# Binding a PH domain-containing protein with a helical minibinder

The target is a PH domain-containing protein from Acidobacteriota, possibly just one domain of it. The site is a mostly helical surface mixing charged, polar and nonpolar residues.

Target sequence: MTTEKIERNKWIDAVGKLISLTQERKLVWRVTYGQATGWDSPPTLYEATYGSKTLRLSGQQLYLVEPESDAAWEFPETEATAHLLEAVQYQIVGVGGFLDELLAEAV

The binder has 65 residues and two helices.

Starting binder: SSIEEERESIRMLEAIVRRLEEILAKIEASGDDSLDARVGIEALRNQIRFLREYIEEKKRALAAQ

Co-folded model of the target and the binder:
């Protein structure tokens, strides 16, 4: 097994742990927004506190943000981050609840 | 050692899969037929499938050493 595969596996392991914590509601995410660019609306960002650090998820891009710095360190891109995004969106967005309420309301 | 680190990783991942399977089983047993429940079930199934495949890849790599 190459050094690159060992390092990639460590990142996938870490994201797998984040998925578990998210689904267990031990890691709680909140919505925030990035900076608008040009005429576009600001991108939706998800953030969670883990220990003394902040995790930031923008699409499938996962970052570790230091609380005393503007520096953000990007996790290597893996298939695991797509599954994390899905878990985060499920935690935050009550789409089914909204649709159920909308469709159940009499006009 | 690298081998022992990989064995610990596999044990951790298997524990994660068991936890996700417990959550999935709870939702399925609740009888909740809402859209949120169905979305959550599908997400959990995808996550479990991914992690199981990843665990098997790690086991194959470990056995090849």
């Amino acid at each position: 097994m190459t050094t690159e595969k060992i390092e990639r596996n460590k990142w996938i392991d870490a994201v797998g742990k984040l998925i578990s914590l998210t689904q267990e509601r031990k890691l709680v995410w909140r919505v925030t927004y990035g900076q608008a660019t040009g005429w576009d609306s600001p991108p939706t960002l998800y953030e969670a506190t883990y220990g003394s650090k902040t995790l930031r998820l923008s699409g499938q891009q996962l970052y570790l943000v230091e609380p005393e710095s503007d520096a953000a360190w990007e996790f290597p891109e893996t298939e695991a981050t797509a599954h994390l995004l899905e878990a985060v969106q499920y935690q935050i967005v009550g789409v089914g609840g909204f649709l159920d309420e909308l469709l159940a309301e009499a006009v | 050692s690298s081998i022992e680190e990989e064995r610990e990783s596999i044990r951790m991942l298997e524990a994660i899969v068991r936890r996700l399977e417990e959550i999935l089983a709870k939702i399925e047993a609740s009888g909740d037929d809402s859209l949120d429940a169905r979305v959550g079930i599908e997400a959990l199934r995808n996550q479990i499938r991914f992690l199981r495949e990843y665990i098997e890849e790690k086991k194959r790599a470990l056995a090849a050493q």

All structures and binding changes here are a computer model's predictions, not measurements. Each trial mutates the incumbent, the best design so far.

## Trial 1: Asp36→Val + Val39→Phe

Problem: For predicted binding, should Asp36→Val + Val39→Phe be kept or tossed?

Solution: Kept; predicted binding improves greatly. In binder helix 2, Asp36 hydrogen-bonds to the backbone of target Gly96 and Gly97, whereas Val36 rests against target Tyr90 and Val93. Binder Val39 only grazes target Tyr90, while the larger Phe39 covers it and Gln89. Burying this largely nonpolar patch probably outweighs the lost hydrogen bonds, though neither mutation is tested alone. The variant becomes the incumbent.

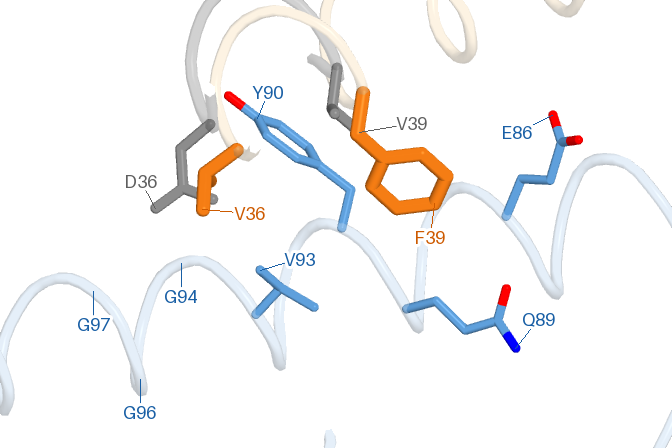
Asp36→Val + Val39→Phe near target Gln89, Tyr90 and Val93, with old side chains gray, new ones orange and target residues blue. These views use one predicted model apiece and draw its polar contacts as dashes; some don't hold up in repeat predictions, and the text doesn't count them.

## Trial 2: Met12→Ser + Leu44→Met + Leu51→Phe + Lys58→Asn

Problem: Would these mutations make predicted binding worse or better?

Solution: Worse. Binder Ser12 trades packing against target Asp13 for a hydrogen bond, Met44 retains contact with target Gln23, and Phe51 reaches target Gly16 and Ile19. Binder Asn58 hydrogen-bonds to target Asn9 but gives up lysine's salt bridge to Asp13, and binder Tyr54 also loses its hydrogen bond to that aspartate. The losses around target Asp13 may outweigh the gains. The incumbent stays.

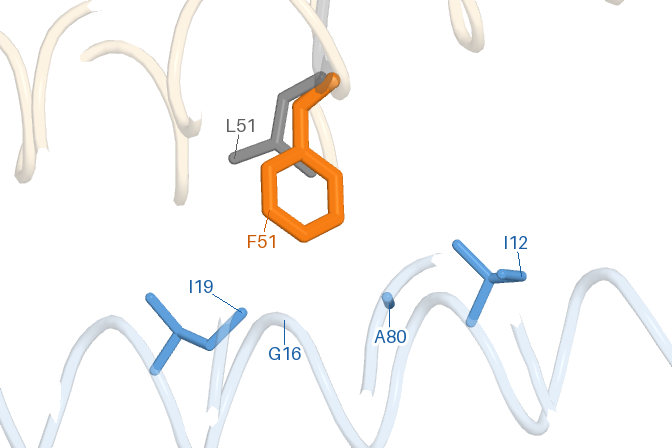
Leu51→Phe beside target Ile12, Gly16, Ile19 and Ala80.

## Trial 3: Met12→Lys + Arg19→Asn + Leu20→Tyr + Ile23→Phe

Problem: How does this variant compare with the incumbent in predicted affinity?

Solution: It falls far short, and the model cannot place it reliably. In the incumbent's helix 1, Met12 touches target Asp13, Arg19 pairs with target Glu24, and Leu20 and Ile23 lie against target Gln23. Two added aromatic rings might crowd that glutamine, but this is conjecture without a dependable structure.

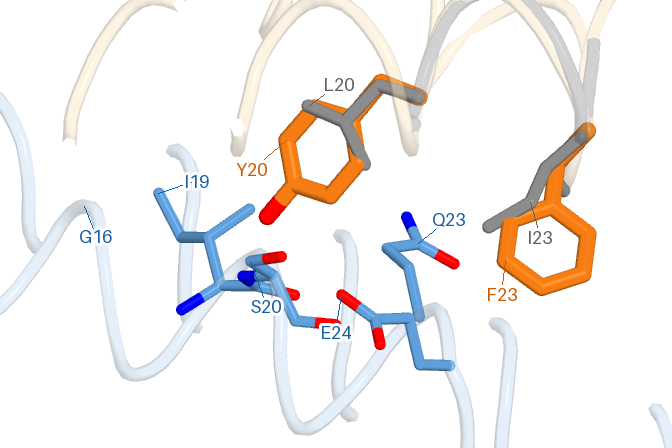
Leu20→Tyr + Ile23→Phe overlaid on the incumbent's pose, near target Ser20, Gln23 and Glu24.

## Trial 4: Leu13→Asn + Glu28→Ile + Ala43→Val + Leu51→Phe

Problem: How do these mutations affect the computed favourability of binding?

Solution: It goes up. Binder Leu13, Ala43 and Leu51 merely brush the target. Now Asn13 hydrogen-bonds to target Asp13, Val43 leans on target Glu86, and Phe51 covers target Gly16 and Ile19. Binder position 28 makes no lasting contact either way, and binder Lys58 loses its salt bridge to target Asp13.

Glycine's missing side chain plausibly leaves room for the ring. Yet Phe51 also appears in trial 2, so the gain belongs to the combination. All four mutations enter the new incumbent.

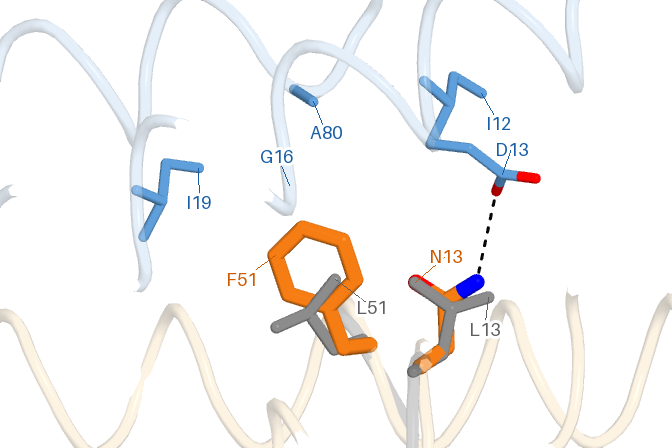
Leu51→Phe + Leu13→Asn with target Asp13, Gly16 and Ile19.

## Trial 5: Glu6→Tyr + Val36→Glu + Phe39→His + Gln47→Met

Problem: Is this variant predicted to be a weaker binder?

Solution: Yes, weaker, despite new contacts. Binder Tyr6 gains target Met1 and a hydrogen bond to Asn9. Binder Glu36 leaves target Val93 for hydrogen bonds with Tyr90, Gly97 and Asp100, while binder His39 keeps target Tyr90 but loses Gln89. Binder Met47 packs more widely but forfeits glutamine's hydrogen bonds to target Gln23 and the His83 backbone. Polar groups on the nonpolar patch, or those forfeited bonds, may be the cost. The incumbent stays.

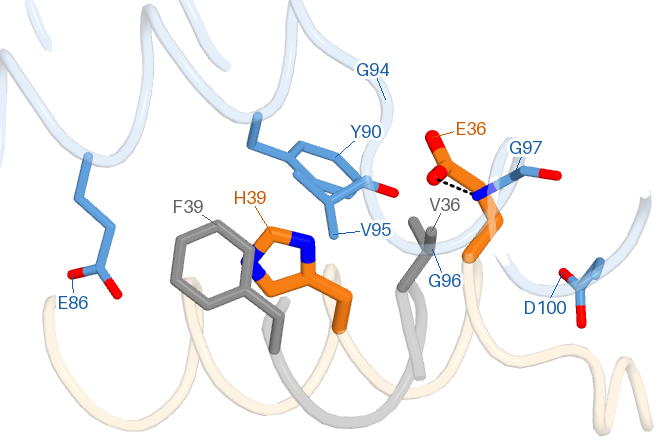
Val36→Glu + Phe39→His near target Tyr90, Gly96, Gly97 and Asp100.

## Trial 6: Leu20→Met + Phe51→Trp

Problem: Is Leu20→Met + Phe51→Trp expected to outperform the incumbent at binding?

Solution: No, it underperforms badly. Binder Met20 only skims target Gln23. Binder Trp51 keeps target Gly16, trades Ile19 for Ile12 and Ala80, and hydrogen-bonds to His83. The binder shifts, and its Ile16, Ile23 and Val36 lose target Ser20, Gln23 and Val93 respectively. The larger ring may win local contacts by levering the helices out of place.

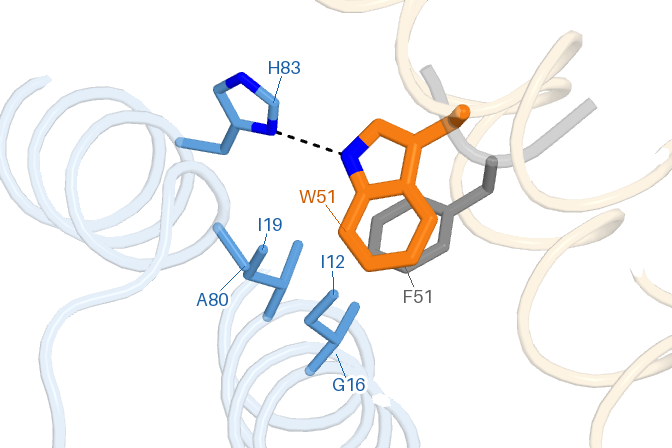
Phe51→Trp among target Ile12, Gly16, Ile19, Ala80 and His83.

## Trial 7: Leu20→Val + Gln47→Glu + Phe50→Lys + Phe51→Trp

Problem: Going by predicted binding, keep or toss this set?

Solution: Toss; predicted binding worsens sharply, and no trustworthy arrangement emerges. The incumbent's Phe50 nestles among target Ile12, Glu79, Ala80 and His83, where lysine would put a charge. Binder Glu47 cannot donate glutamine's hydrogen bond to the target His83 backbone. Either could hurt, as could the smaller Val20 or bulkier Trp51.

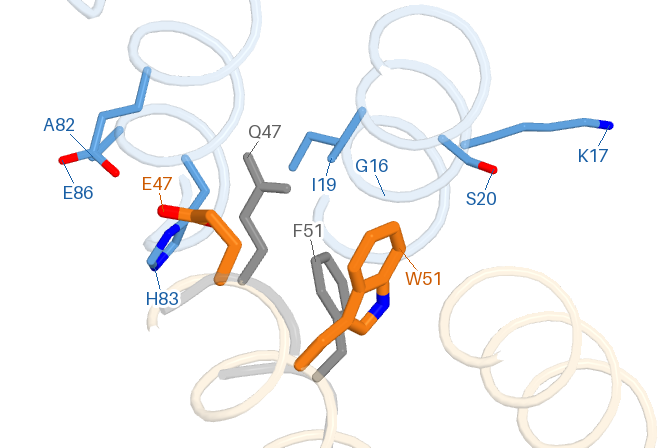
Gln47→Glu + Phe51→Trp overlaid on the incumbent's pose, near target Gly16, Ile19 and His83.

## Trial 8: Phe50→Ile + Gln65→Val

Problem: Hypothetically, would Phe50→Ile + Gln65→Val worsen or improve binding?

Solution: The model predicts far worse binding, with the placement uncertain. Binder Gln65, at the chain's end, hardly reaches target Met1, so suspicion falls on binder position 50. Isoleucine is hydrophobic but branched, and probably cannot reproduce phenylalanine's flat fit between target Ile12 and His83.

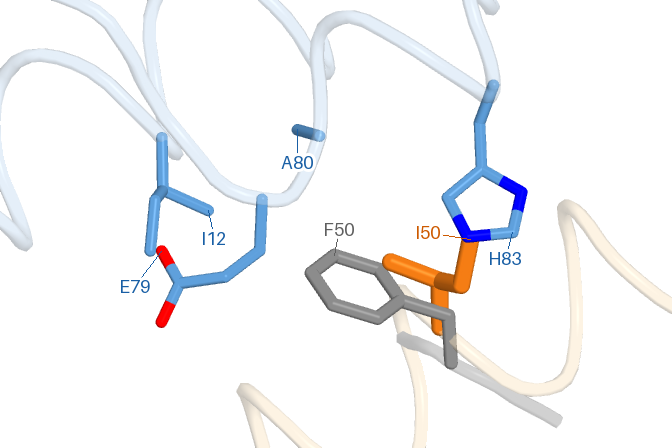
Phe50→Ile overlaid on the incumbent's pose, with target Ile12, Glu79, Ala80 and His83.

## Trial 9: Met12→Tyr + Arg19→Asn + Gly40→Gln + Phe50→Asn

Problem: Where does this variant's predicted affinity stand against the incumbent's?

Solution: Far below it, without a reliable bound structure. Binder Asn50 offers a small polar group where a ring sat, and Asn19 cannot form arginine's salt bridge to target Glu24. Binder Tyr12 and Gln40 add bulk near target Asp13 and Tyr90 respectively. The individual costs cannot be separated.

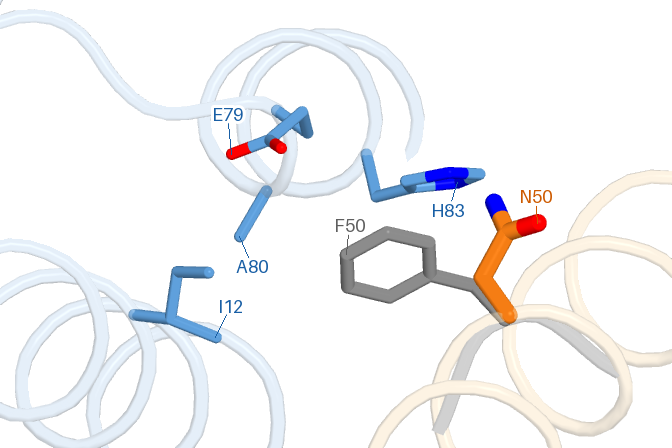
Phe50→Asn overlaid on the incumbent's pose, with target Ile12, Glu79, Ala80 and His83.

## Trial 10: Glu6→Asp + Ser9→Asp + Phe51→Met + Tyr54→Lys

Problem: What happens to the computed favourability of binding with these mutations?

Solution: It drops steeply, and the binding geometry is unresolved. Binder Glu6 is peripheral, but Ser9 hydrogen-bonds to target Asp13, which another aspartate would likely repel. The incumbent's Tyr54 covers target Asn9 and Ile12 and hydrogen-bonds to Asp13 and the Asn9 backbone. Lysine is unlikely to do all that, and binder Met51 removes another ring.

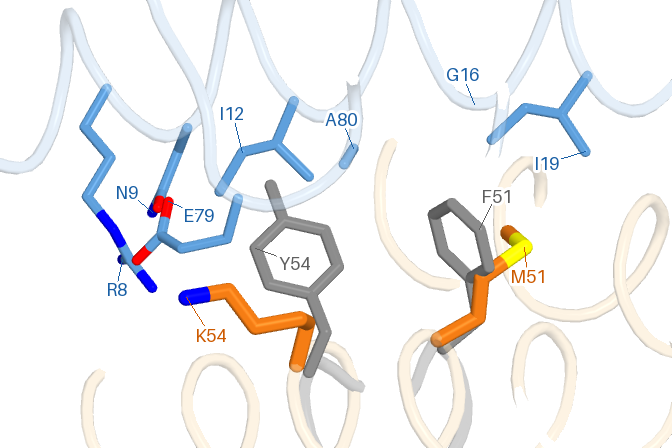
Tyr54→Lys + Phe51→Met overlaid on the incumbent's pose, near target Asn9, Ile12 and Gly16.

## Trial 11: Ile16→Phe + Phe51→Ile

Problem: Does Ile16→Phe + Phe51→Ile weaken predicted binding?

Solution: Yes, greatly, and the model finds no convincing placement. The incumbent's Ile16 and Phe51 both contact target Gly16, from different helices. Swapping them preserves composition, which suggests that the location of the bulk matters.

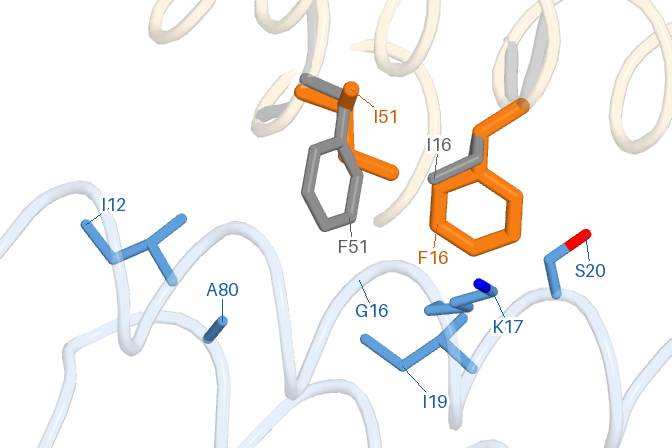
Ile16→Phe + Phe51→Ile overlaid on the incumbent's pose, near target Gly16, Ile19 and Ser20.

## Trial 12: Arg11→Ala + Arg19→Lys

Problem: Does Arg11→Ala + Arg19→Lys outperform the incumbent in predicted binding?

Solution: No, they perform about alike. Binder position 11 has no stable target contact before or after. Binder Lys19 still lies against target Glu24 but loses the salt bridge, suggesting that this ion pair contributes little. The incumbent stays.

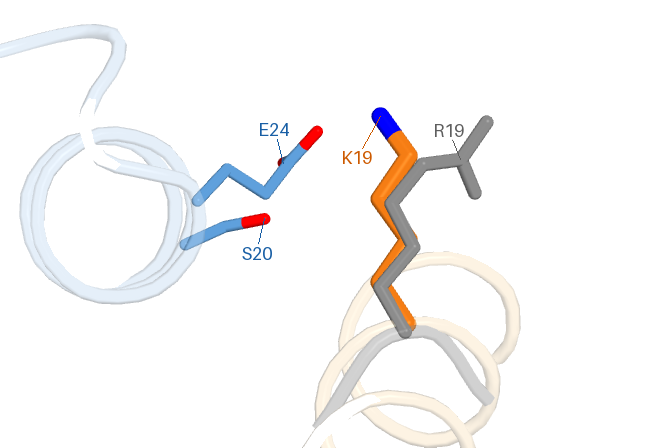
Arg19→Lys beside target Ser20 and Glu24.

## Trial 13: Glu6→Lys + Phe50→Trp + Glu57→Asp + Gln65→Lys

Problem: Is this set a keep or a toss for predicted binding?

Solution: A toss; predicted binding worsens greatly. Binder Trp50 touches the same target residues as phenylalanine. The shorter Asp57 loses the salt bridge to target Lys5, binder Lys6 and Lys65 lose faint contacts, and binder Tyr54 stops packing against target Asn9. These changes do not clearly explain so large a drop.

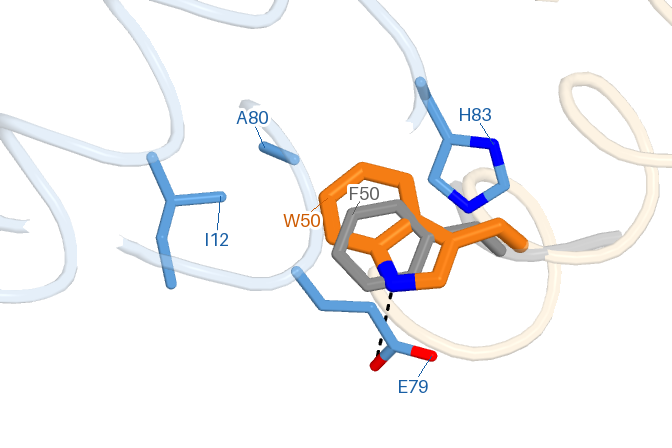
Phe50→Trp among target Ile12, Glu79, Ala80 and His83.

## Trial 14: Ile16→Leu + Phe50→Arg

Problem: Would Ile16→Leu + Phe50→Arg make predicted binding worse or better?

Solution: Much worse, with no dependable complex. Binder Leu16 alters the branching beside target Gly16 and Ser20. Binder Arg50 could in principle pair with target Glu79, but placing a charge near Ile12 and Ala80 probably costs more.

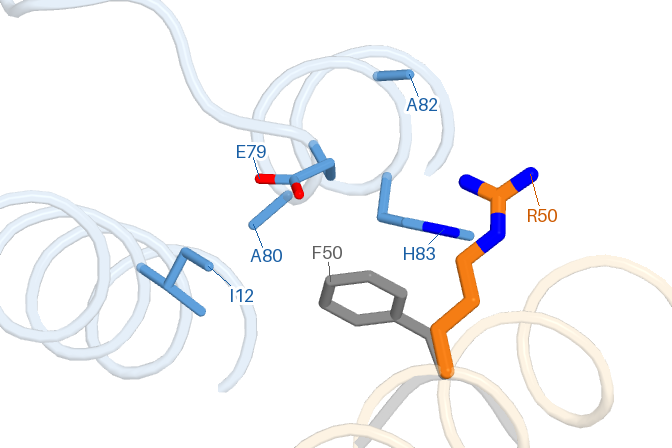
Phe50→Arg overlaid on the incumbent's pose, with target Ile12, Glu79, Ala80 and His83.

## Trial 15: Leu20→Tyr + Phe51→His

Problem: How does Leu20→Tyr + Phe51→His compare with the incumbent in expected affinity?

Solution: It falls far short, and its position on the target is unclear. Binder Tyr20 may crowd target Gln23, while His51 brings a smaller, polar ring to the nonpolar surface of target Gly16 and Ile19.

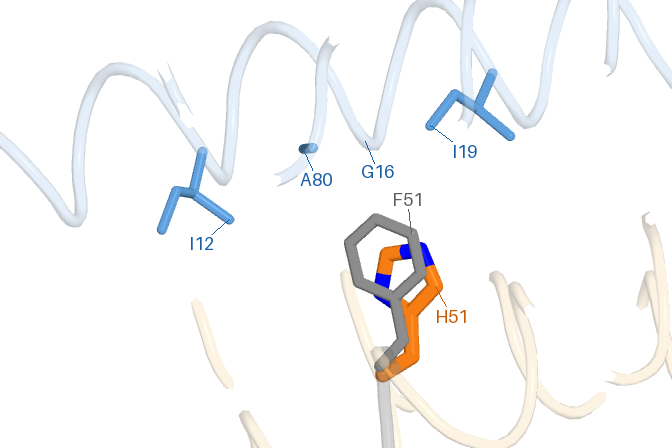
Phe51→His overlaid on the incumbent's pose, near target Ile12, Gly16, Ile19 and Ala80.

## Trial 16: Leu44→Phe + Phe50→Met

Problem: How does Leu44→Phe + Phe50→Met affect the modelled favourability of binding?

Solution: It falls sharply, and the model settles on no firm arrangement. Binder Phe44 adds bulk where leucine meets target Gln23. Binder Met50 is nonpolar but flexible, and may lack the shape that suits the hollow by target Ile12 and His83.

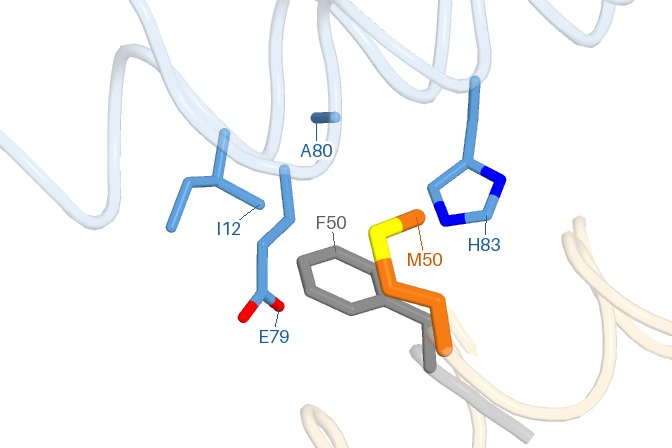
Phe50→Met with target Ile12, Glu79, Ala80 and His83.

## Trial 17: Ser9→Tyr + Asn13→Gln

Problem: Is Ser9→Tyr + Asn13→Gln predicted to weaken binding?

Solution: Yes, by a wide margin. Binder Tyr9 loses serine's hydrogen bond to target Asp13 and only brushes it and Lys10. Binder Gln13 hydrogen-bonds to that aspartate's side chain and backbone, and Lys58 regains its salt bridge, but binder Ile16 loses target Gly16. Longer side chains may hold helix 1 away, though the contacts explain the drop only partly.

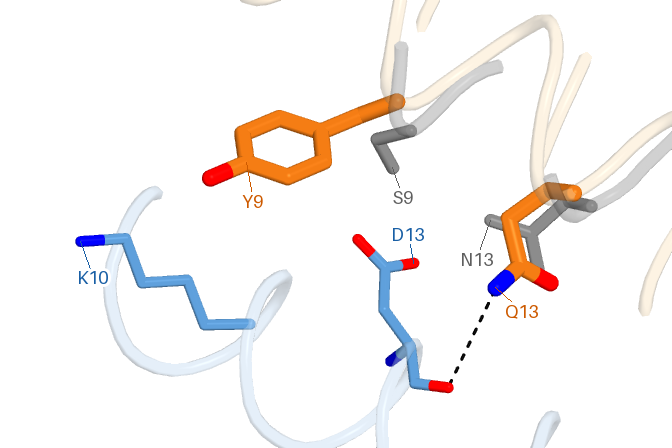
Asn13→Gln + Ser9→Tyr beside target Lys10 and Asp13.

## The resulting design

The overall best is the trial 4 variant, carrying Leu13→Asn + Glu28→Ile + Asp36→Val + Val39→Phe + Ala43→Val + Leu51→Phe. It is predicted to bind far better than the start, through a confidently modelled interface.

Final binder: SSIEEERESIRMNEAIVRRLEEILAKIIASGDDSLVARFGIEVLRNQIRFFREYIEEKKRALAAQ

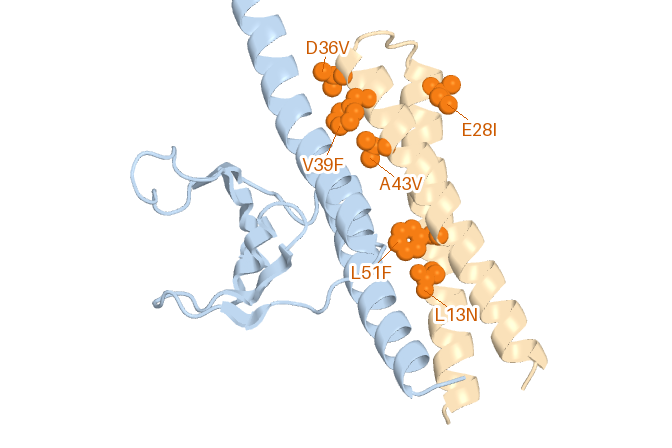
The whole final complex, with the target pale blue, the binder pale orange and side chains differing from the start as orange spheres.

## What this target wants

The predictions favor an aromatic core on binder helix 2: Phe50 among target Ile12, Ala80 and His83, Phe51 over target Gly16 and Ile19, and Tyr54 across target Asn9, Ile12 and Asp13. Every variant replacing any of these fares far worse, although each carries other mutations too.

Around that core, they favor nonpolar binder Val36 and Phe39 on target Val93 and Tyr90, Val43 against target Glu86, and the Gln47 amide bonding to target Gln23 and His83. Small polar binder Ser9 and Asn13 suit target Asp13. Aliphatic binder Ile16 fits target Gly16 and Ser20, as Leu20, Ile23 and Leu44 fit target Gln23. Binder positions 11 and 19 appear to tolerate alanine and lysine respectively.

The predictions argue against charges in the aromatic core, tryptophan in place of its phenylalanines, and added rings near target Gln23. They also caution against prizing new hydrogen bonds that come at the expense of close packing.